Mutating a minibinder against 7,8-dihydroneopterin aldolase

Our target was 7,8-dihydroneopterin aldolase from Marinomonas.

Target sequence: MKDIVFIEELKVLAVIGVYEWEKSIQQELLLDLEMEHDNRVPAQTDDLSKTLDYEAISNFITTFCTERQFELIETLAERLSEEVIQIFSVSALTLTVRKPGAVSAARSVGVKLYRTA

Starting minibinder, 94 residues: MKLRRLFARDLDRVYLAGAEDEDGTPWLFVAQPDADDPGGEIFRAYAFRLPSLEEARQLADFALRTGRVVLDPDTNPNIEEVSLEEFEAVLALQ

Predicted starting complex, target first:
Amino acid sequence: MKDIVFIEELKVLAVIGVYEWEKSIQQELLLDLEMEHDNRVPAQTDDLSKTLDYEAISNFITTFCTERQFELIETLAERLSEEVIQIFSVSALTLTVRKPGAVSAARSVGVKLYRTA
Amino acid sequence: MKLRRLFARDLDRVYLAGAEDEDGTPWLFVAQPDADDPGGEIFRAYAFRLPSLEEARQLADFALRTGRVVLDPDTNPNIEEVSLEEFEAVLALQ
């Protein structure tokens, strides 16, 4: 189980940050997911039921981010990783969350975490 | 409401004015195209009460960097929709 299903640069809107103005607006976050899955079974049988449904995962993530508010991107990342692993039965997940423009001299700042079921 | 304008900024189709009221409360005023017709000539204006001038400047910087801001007075009591005439009056302060 070393094959990866990935989602790259998923754009989501979230209420995120510690300042009062941030609590009233949505900001764009960029998410990368790398999820361990055995792709050999669905590839050998062409069976969608045996693979991770990245469209469903992407829709869940988008809804998760738009329906919740966080101050820290670390908290958003921790809670999102827990939900994705549990709901979609992901065995291992690497999640990167980027907040573009948070430091003007940087393209983005963010967190990267690794979690297992 | 009596206001003292502290700054005015604009880029493209977003217009911003920072001001203080008589109590020293900072506000950011925003005028931008109507979300329902973003390429059109209909503009909506809002006043956002903030806890500090620094936050008003931060929000202004964000709005100019992103080209717009989604403000919803129905979900935040510190945001009020104002008329374009009220917004223009704030821009005219010196």

Every structure and binding effect here was computed, and none was measured.

The first mutant combined F48W and I79V, both in strands of the binder. F48 had rested against the target's S24, which I79 only grazed. This variant showed better predicted binding and became the running best. The tryptophan still lay on target S24, while the valine made no lasting contact, so the contacts offered no clear explanation.

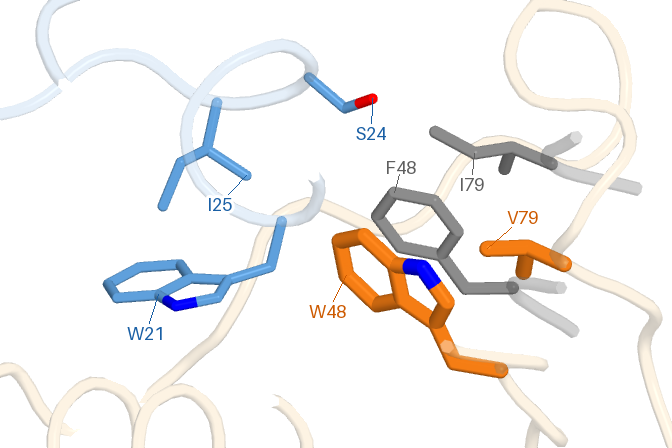
F48W and I79V near target W21, S24 and I25, with old side chains in gray, new ones in orange and target residues in blue. In every panel, a dashed line is a polar contact in that particular model; the text goes by what most predictions agree on, which may be fewer bonds.

Next came L59S with R65E, in the binder's first helix. L59 had leaned on the target's W21, and R65 on its G101. This form was predicted to perform far worse than the running best. It could not be placed reliably on the target. Losing a hydrophobic partner for the tryptophan may have hurt, as may the charge reversal.

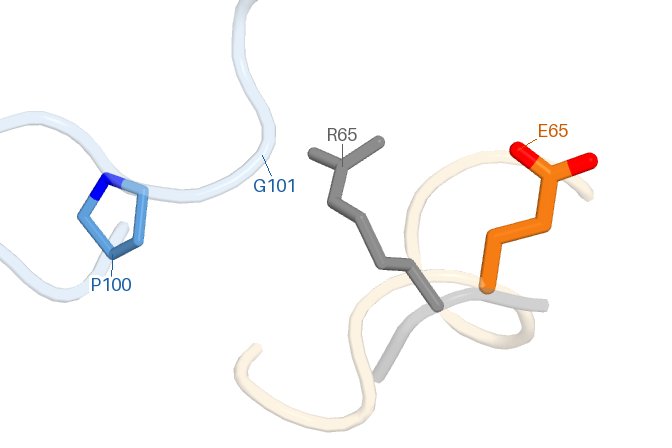
R65E beside target P100 and G101.

The third mutant paired Q58I with R65S. The binder's Q58 had touched target Y19 and W21 and hydrogen-bonded to the latter, while R65 met target G101. With these mutations, predicted affinity fell sharply. No trustworthy arrangement of the complex emerged. An isoleucine side chain cannot hydrogen-bond, which suggests one cause, though the arginine was lost too.

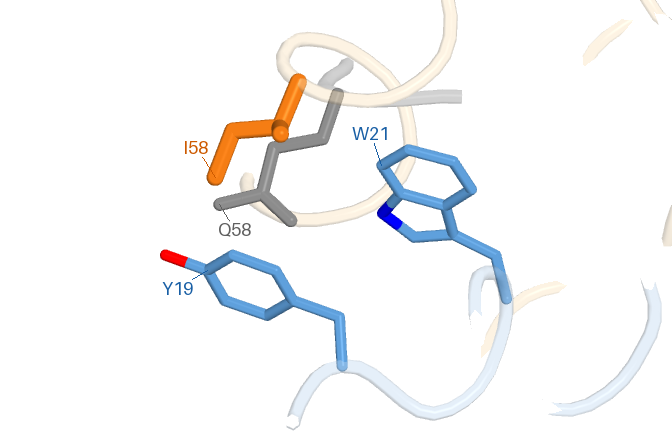
Q58I beside target Y19 and W21.

Q58D changed that same partner of target Y19 and W21, this time alongside V70L, at a binder loop position that had brushed target I25. The computed verdict was severe impairment. The binder's position became uncertain. Aspartate is shorter than glutamine and negatively charged, so it may have been a poor substitute beside those aromatic rings, but this pair did not separate the two mutations.

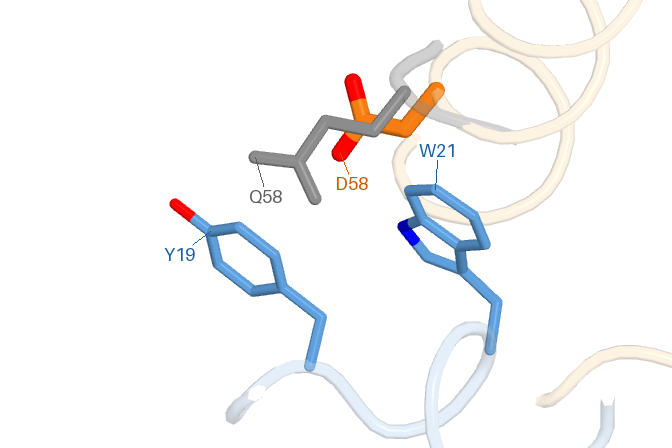
Q58D beside target Y19 and W21.

Then came L59I with F62E. Both original residues had pressed against the target's W21, and F62 also reached its I25 and Q27. This binder was expected to bind far less avidly than the running best. There was no dependable complex to inspect. Plausibly, a carboxylate was costly to bury where a phenyl ring had been, and the reshaped side chain at 59 may have added to the cost.

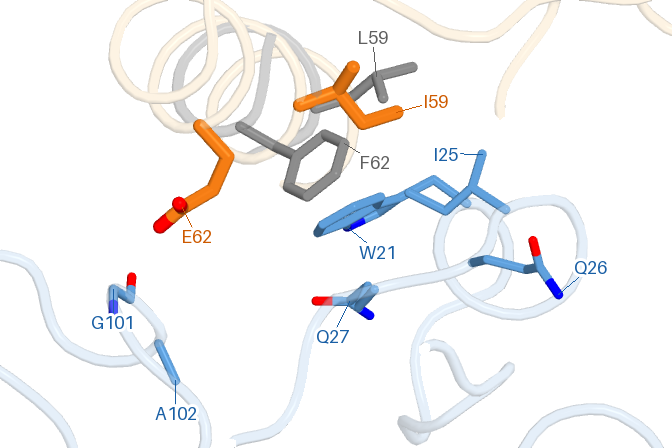
F62E and L59I, overlaid on the earlier design's pose, near target W21, I25 and Q27.

The sixth mutant, W48F, restored phenylalanine where the binder's tryptophan had lain against target S24. It showed better predicted binding and became the running best. The binder shifted on the target. F48 now touched both S24 and I25 of the target, L59 also reached I25, and V70 settled against target Q26 with a hydrogen bond between their backbones. R65 lost its contact with target G101. The smaller ring probably allowed a closer fit. Notice that only I79V now distinguished this design from the start, so the valine had been useful by itself.

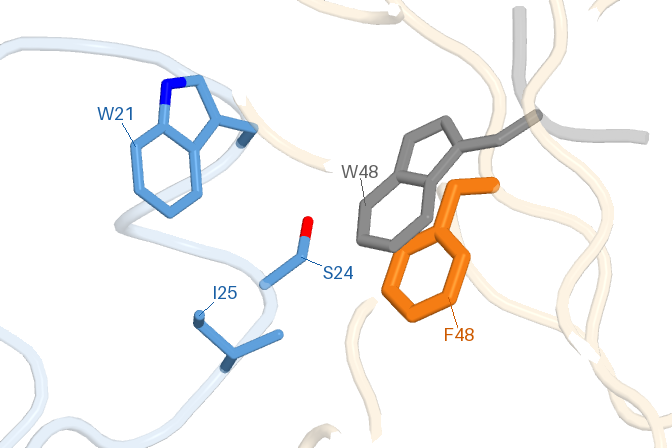
W48F near target W21, S24 and I25.

E55R reversed a charge in the binder's helix. The glutamate had nestled against target Y19, E20 and W21, hydrogen-bonding to the backbone of the latter two. This form performed far worse than the running best in the prediction. No convincing binding position was found. A carboxylate can accept hydrogen bonds from backbone NH groups exposed at the start of a helix, which was probably its job here. Arginine, a bulkier donor, could not do the same.

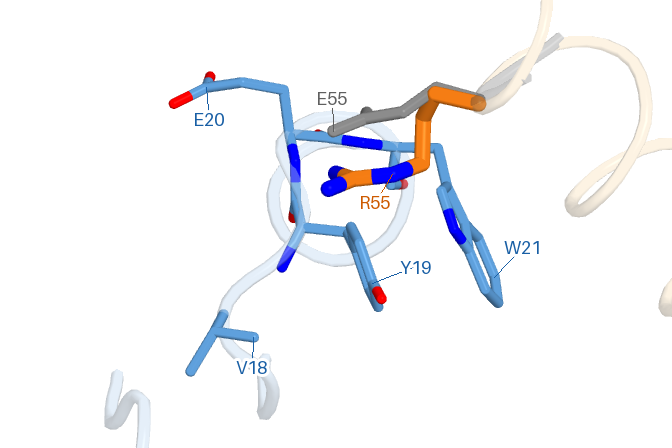
E55R, overlaid on the earlier design's pose, near target Y19, E20 and W21.

L71P altered a binder loop residue that had only skimmed target S24, I25 and Q26. With proline there, predicted affinity rose, and the mutation was carried forward. The proline lightly touched target S24 and I25, and the binder's N76 lost its hydrogen bond to S24. Those contacts did not explain the gain. Perhaps proline, which restricts the backbone, held the loop in a useful shape.

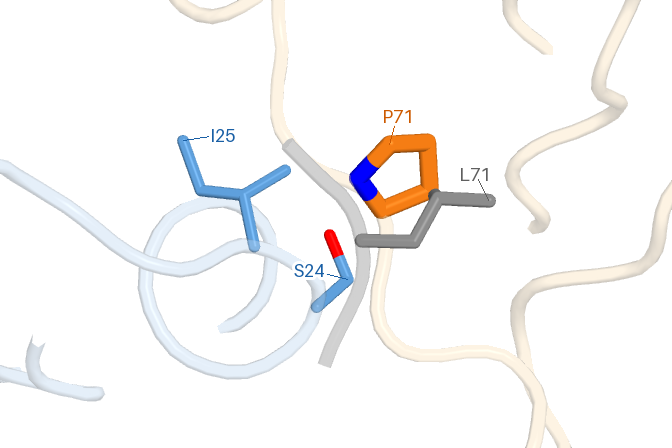
L71P beside target S24 and I25.

The ninth mutant was L59R, replacing a leucine that by now lay against both W21 and I25 of the target. The predicted verdict was a large loss of binding. The binder had no well-defined placement. Since this mutation came alone, it showed that position 59 mattered, most likely because a long, charged side chain did not suit that hydrophobic patch.

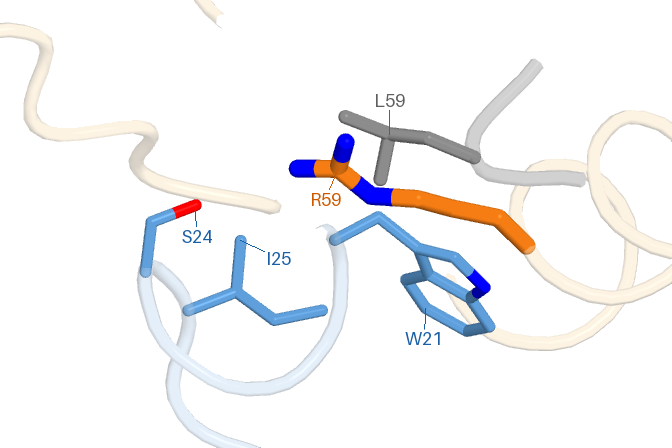
L59R near target W21, S24 and I25.

L59W changed the same leucine, together with N76W. The binder's N76 had hydrogen-bonded to the backbone of target K23 and touched target S24. This binder was expected to bind much less avidly than the running best. Its orientation on the target was unresolved. Either tryptophan might have crowded the interface, so hydrophobic character alone seemed no guarantee of a fit.

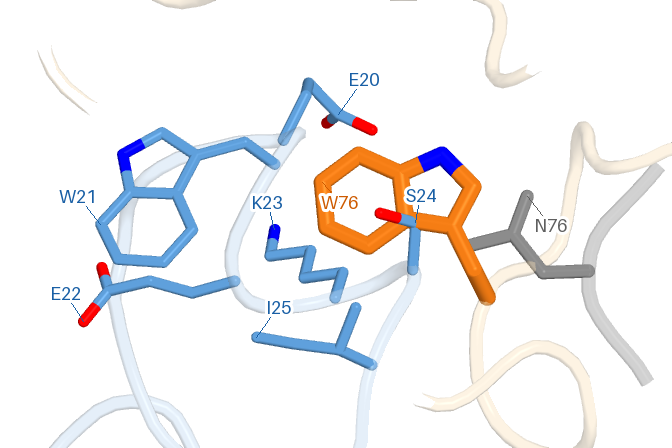
N76W, overlaid on the earlier design's pose, near target W21, K23 and S24.

Next were T66M and D72N. T66, in the binder's helix, had no consistent target contact, while D72, in the loop, shared a backbone hydrogen bond with target S24. The variant showed better predicted binding, and both mutations joined the running best. N72 kept that bond, added one to the backbone of target K23, and lay against target S24 and I25. M66 just reached target P100 and G101. Elsewhere, R65 gained contact with target S104, and N76 stopped resting on target S24. An amide can donate a hydrogen bond where a carboxylate cannot, which may have helped, but neither mutation was tried alone.

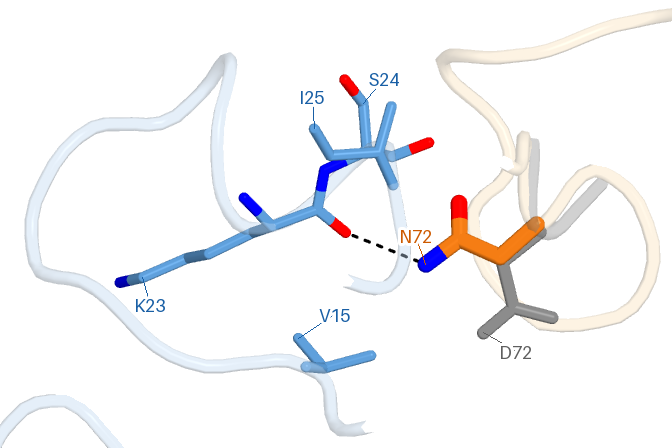
D72N among target V15, K23, S24 and I25.

V70T put a hydroxyl on a binder residue that now touched target L13 and Q26 and paired with the backbone of Q26. This form was predicted to perform on a par with the running best, and it was not kept. Threonine lost the L13 contact but preserved the interactions with Q26, suggesting that touching L13 was dispensable.

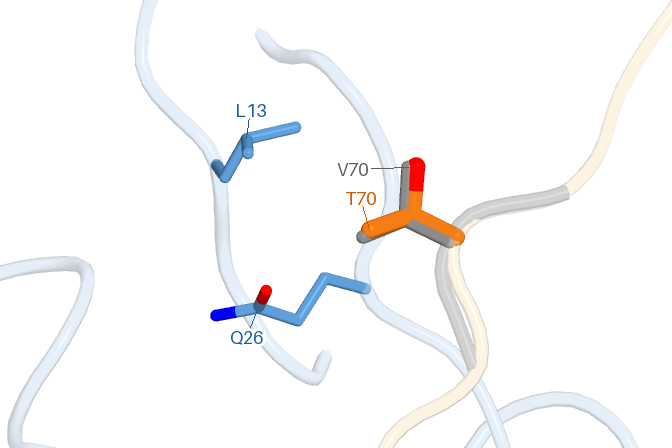
V70T beside target L13 and Q26.

V70M swapped the same valine, against target L13 and Q26, for a longer, flexible side chain. Predicted affinity stayed about where it was, so valine remained. Methionine kept those contacts and the backbone bond, and the binder's N76 touched target S24 again. A bond made through the backbone would explain why this position accepted different side chains.

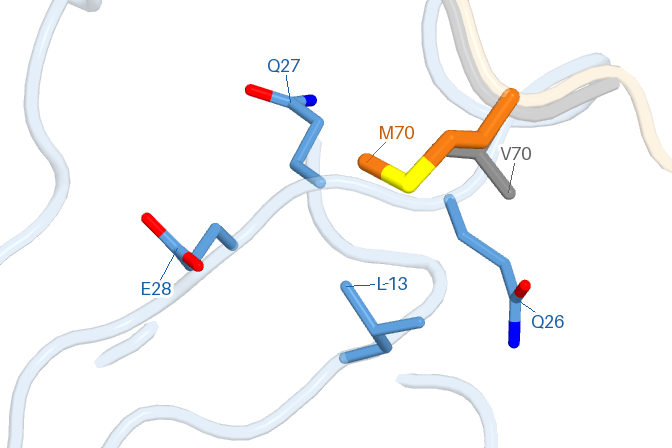
V70M near target L13, Q26, Q27 and E28.

Back in the helix, F62I replaced the ring that had spanned target W21, I25 and Q27. The computed verdict was impairment. Of those target residues, isoleucine reached only W21. It was still hydrophobic, so the likely shortfall was the breadth and reach of the phenyl ring.

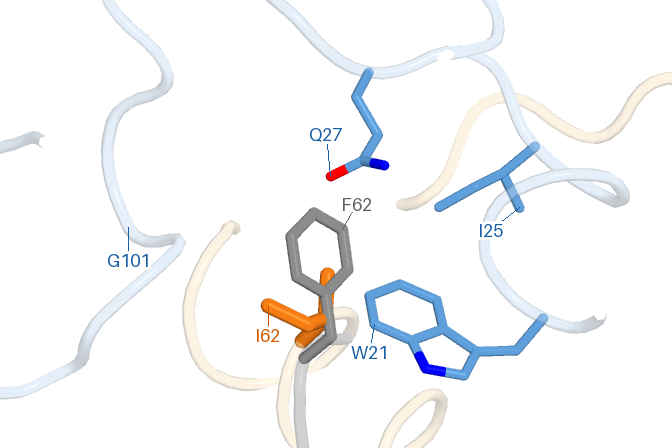
F62I near target W21, I25, Q27 and G101.

E55Y replaced the glutamate that touched target Y19, E20 and W21 and bonded to the backbone there. This binder was expected to bind less avidly than the running best. Tyrosine lay against the same residues, but the hydrogen bonds were gone. That supported the idea that the glutamate's value lay in those bonds as well as in filling space.

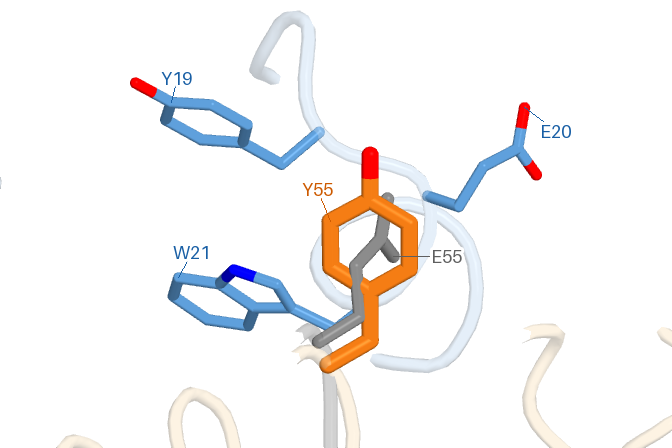
E55Y beside target Y19, E20 and W21.

The sixteenth mutant combined E55Y with L59I, changing both that glutamate and the leucine against target W21 and I25. It showed much poorer predicted binding. Y55 touched only target E20 and W21, without hydrogen bonds, and I59 only W21. The losses spread: the binder's L50 left target W21, its P51 left target E20, and its Q58 no longer hydrogen-bonded to W21. Since E55Y alone had cost less, isoleucine apparently added to the damage, perhaps because branching close to the backbone disturbed how the helix sat.

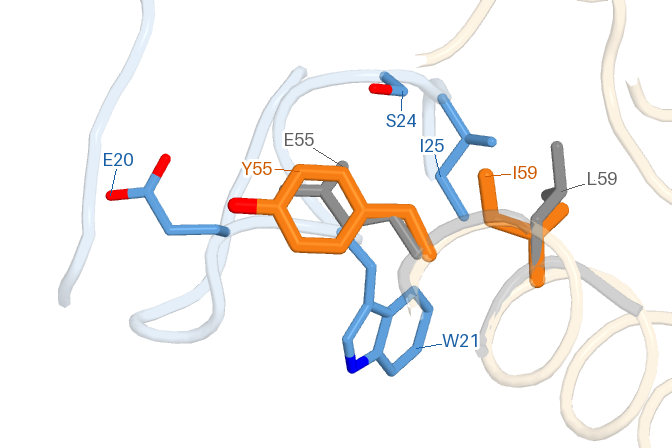
E55Y and L59I, with the old binder overlaid on the new pose, near target E20, W21, S24 and I25.

Then came R65L with V70L. The arginine had hydrogen-bonded to the backbone of target G101 and touched target S104, while the valine lay on target L13 and Q26. This form was modelled as about equal to the running best and was not adopted. L65 rested on G101 and S104 without the bond, and L70 kept the valine's interactions. Arginine therefore seemed optional. This also pointed to the mutations at 58 and 59 as the likelier trouble in the second, third and fourth mutants, although the surrounding design and the replacements at 65 differed.

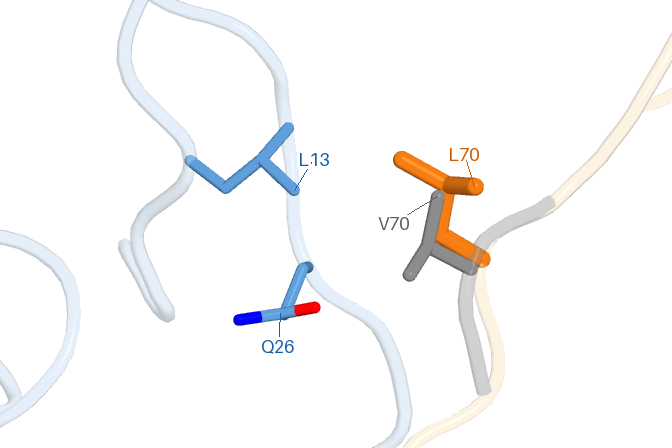
V70L beside target L13 and Q26.

N72Y replaced the asparagine that had bonded to the backbones of target K23 and S24 and touched S24 and I25. Predicted affinity was essentially unchanged, and asparagine stayed. Tyrosine kept the backbone bond with S24 and lost the bond to K23, while lying against target V15, I25 and Q26 and hydrogen-bonding to target Q69. The new interactions presumably offset those given up.

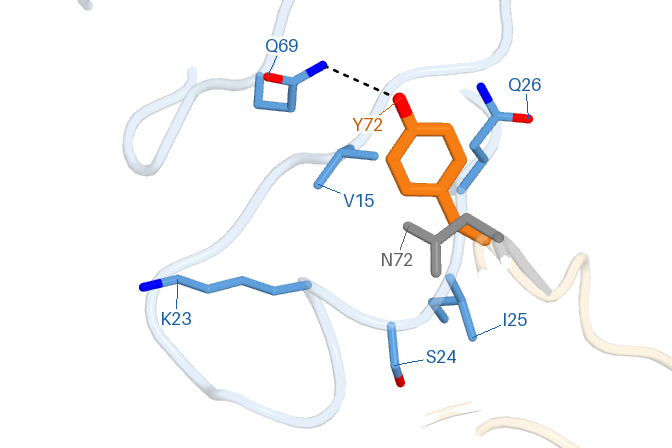
N72Y among target V15, K23, S24, I25, Q26 and Q69.

The best design overall was thus the eleventh mutant, carrying T66M, L71P, D72N and I79V relative to the start. It was predicted to bind far better than the starting design, with a confidently modelled interface.

Its sequence: MKLRRLFARDLDRVYLAGAEDEDGTPWLFVAQPDADDPGGEIFRAYAFRLPSLEEARQLADFALRMGRVVPNPDTNPNVEEVSLEEFEAVLALQ

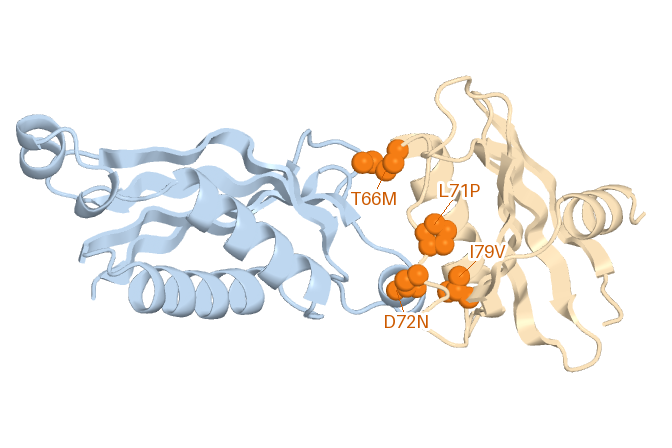
The whole final complex, with the target in pale blue, the binder in pale orange and side chains that differ from the start as orange spheres.

So what did this target want from a binder? Above all, the predictions favored a helix fitted closely around the target's W21 and I25. On the binder, that meant glutamate at 55 to hydrogen-bond to the backbone of target E20 and W21, glutamine at 58 to bond to W21, leucine at 59 to cover W21 and I25, and phenylalanine at 62 to extend across to target Q27. Beside the helix, phenylalanine was preferred to tryptophan at 48, and valine to isoleucine at 79, both ending up against target S24.

The predictions also favored a binder loop that paired its backbone with the target's, through position 70 to target Q26 and position 72 to target S24, with proline between them at 71. Methionine at 66 and asparagine at 72 helped as a pair, and there was room for other side chains at 65, 70 and 72. What the predictions advised against was disturbing the helix's central contacts: giving up the hydrogen bonds at 55 or 58, changing the size, branching or polarity of the leucine at 59, or removing the ring at 62.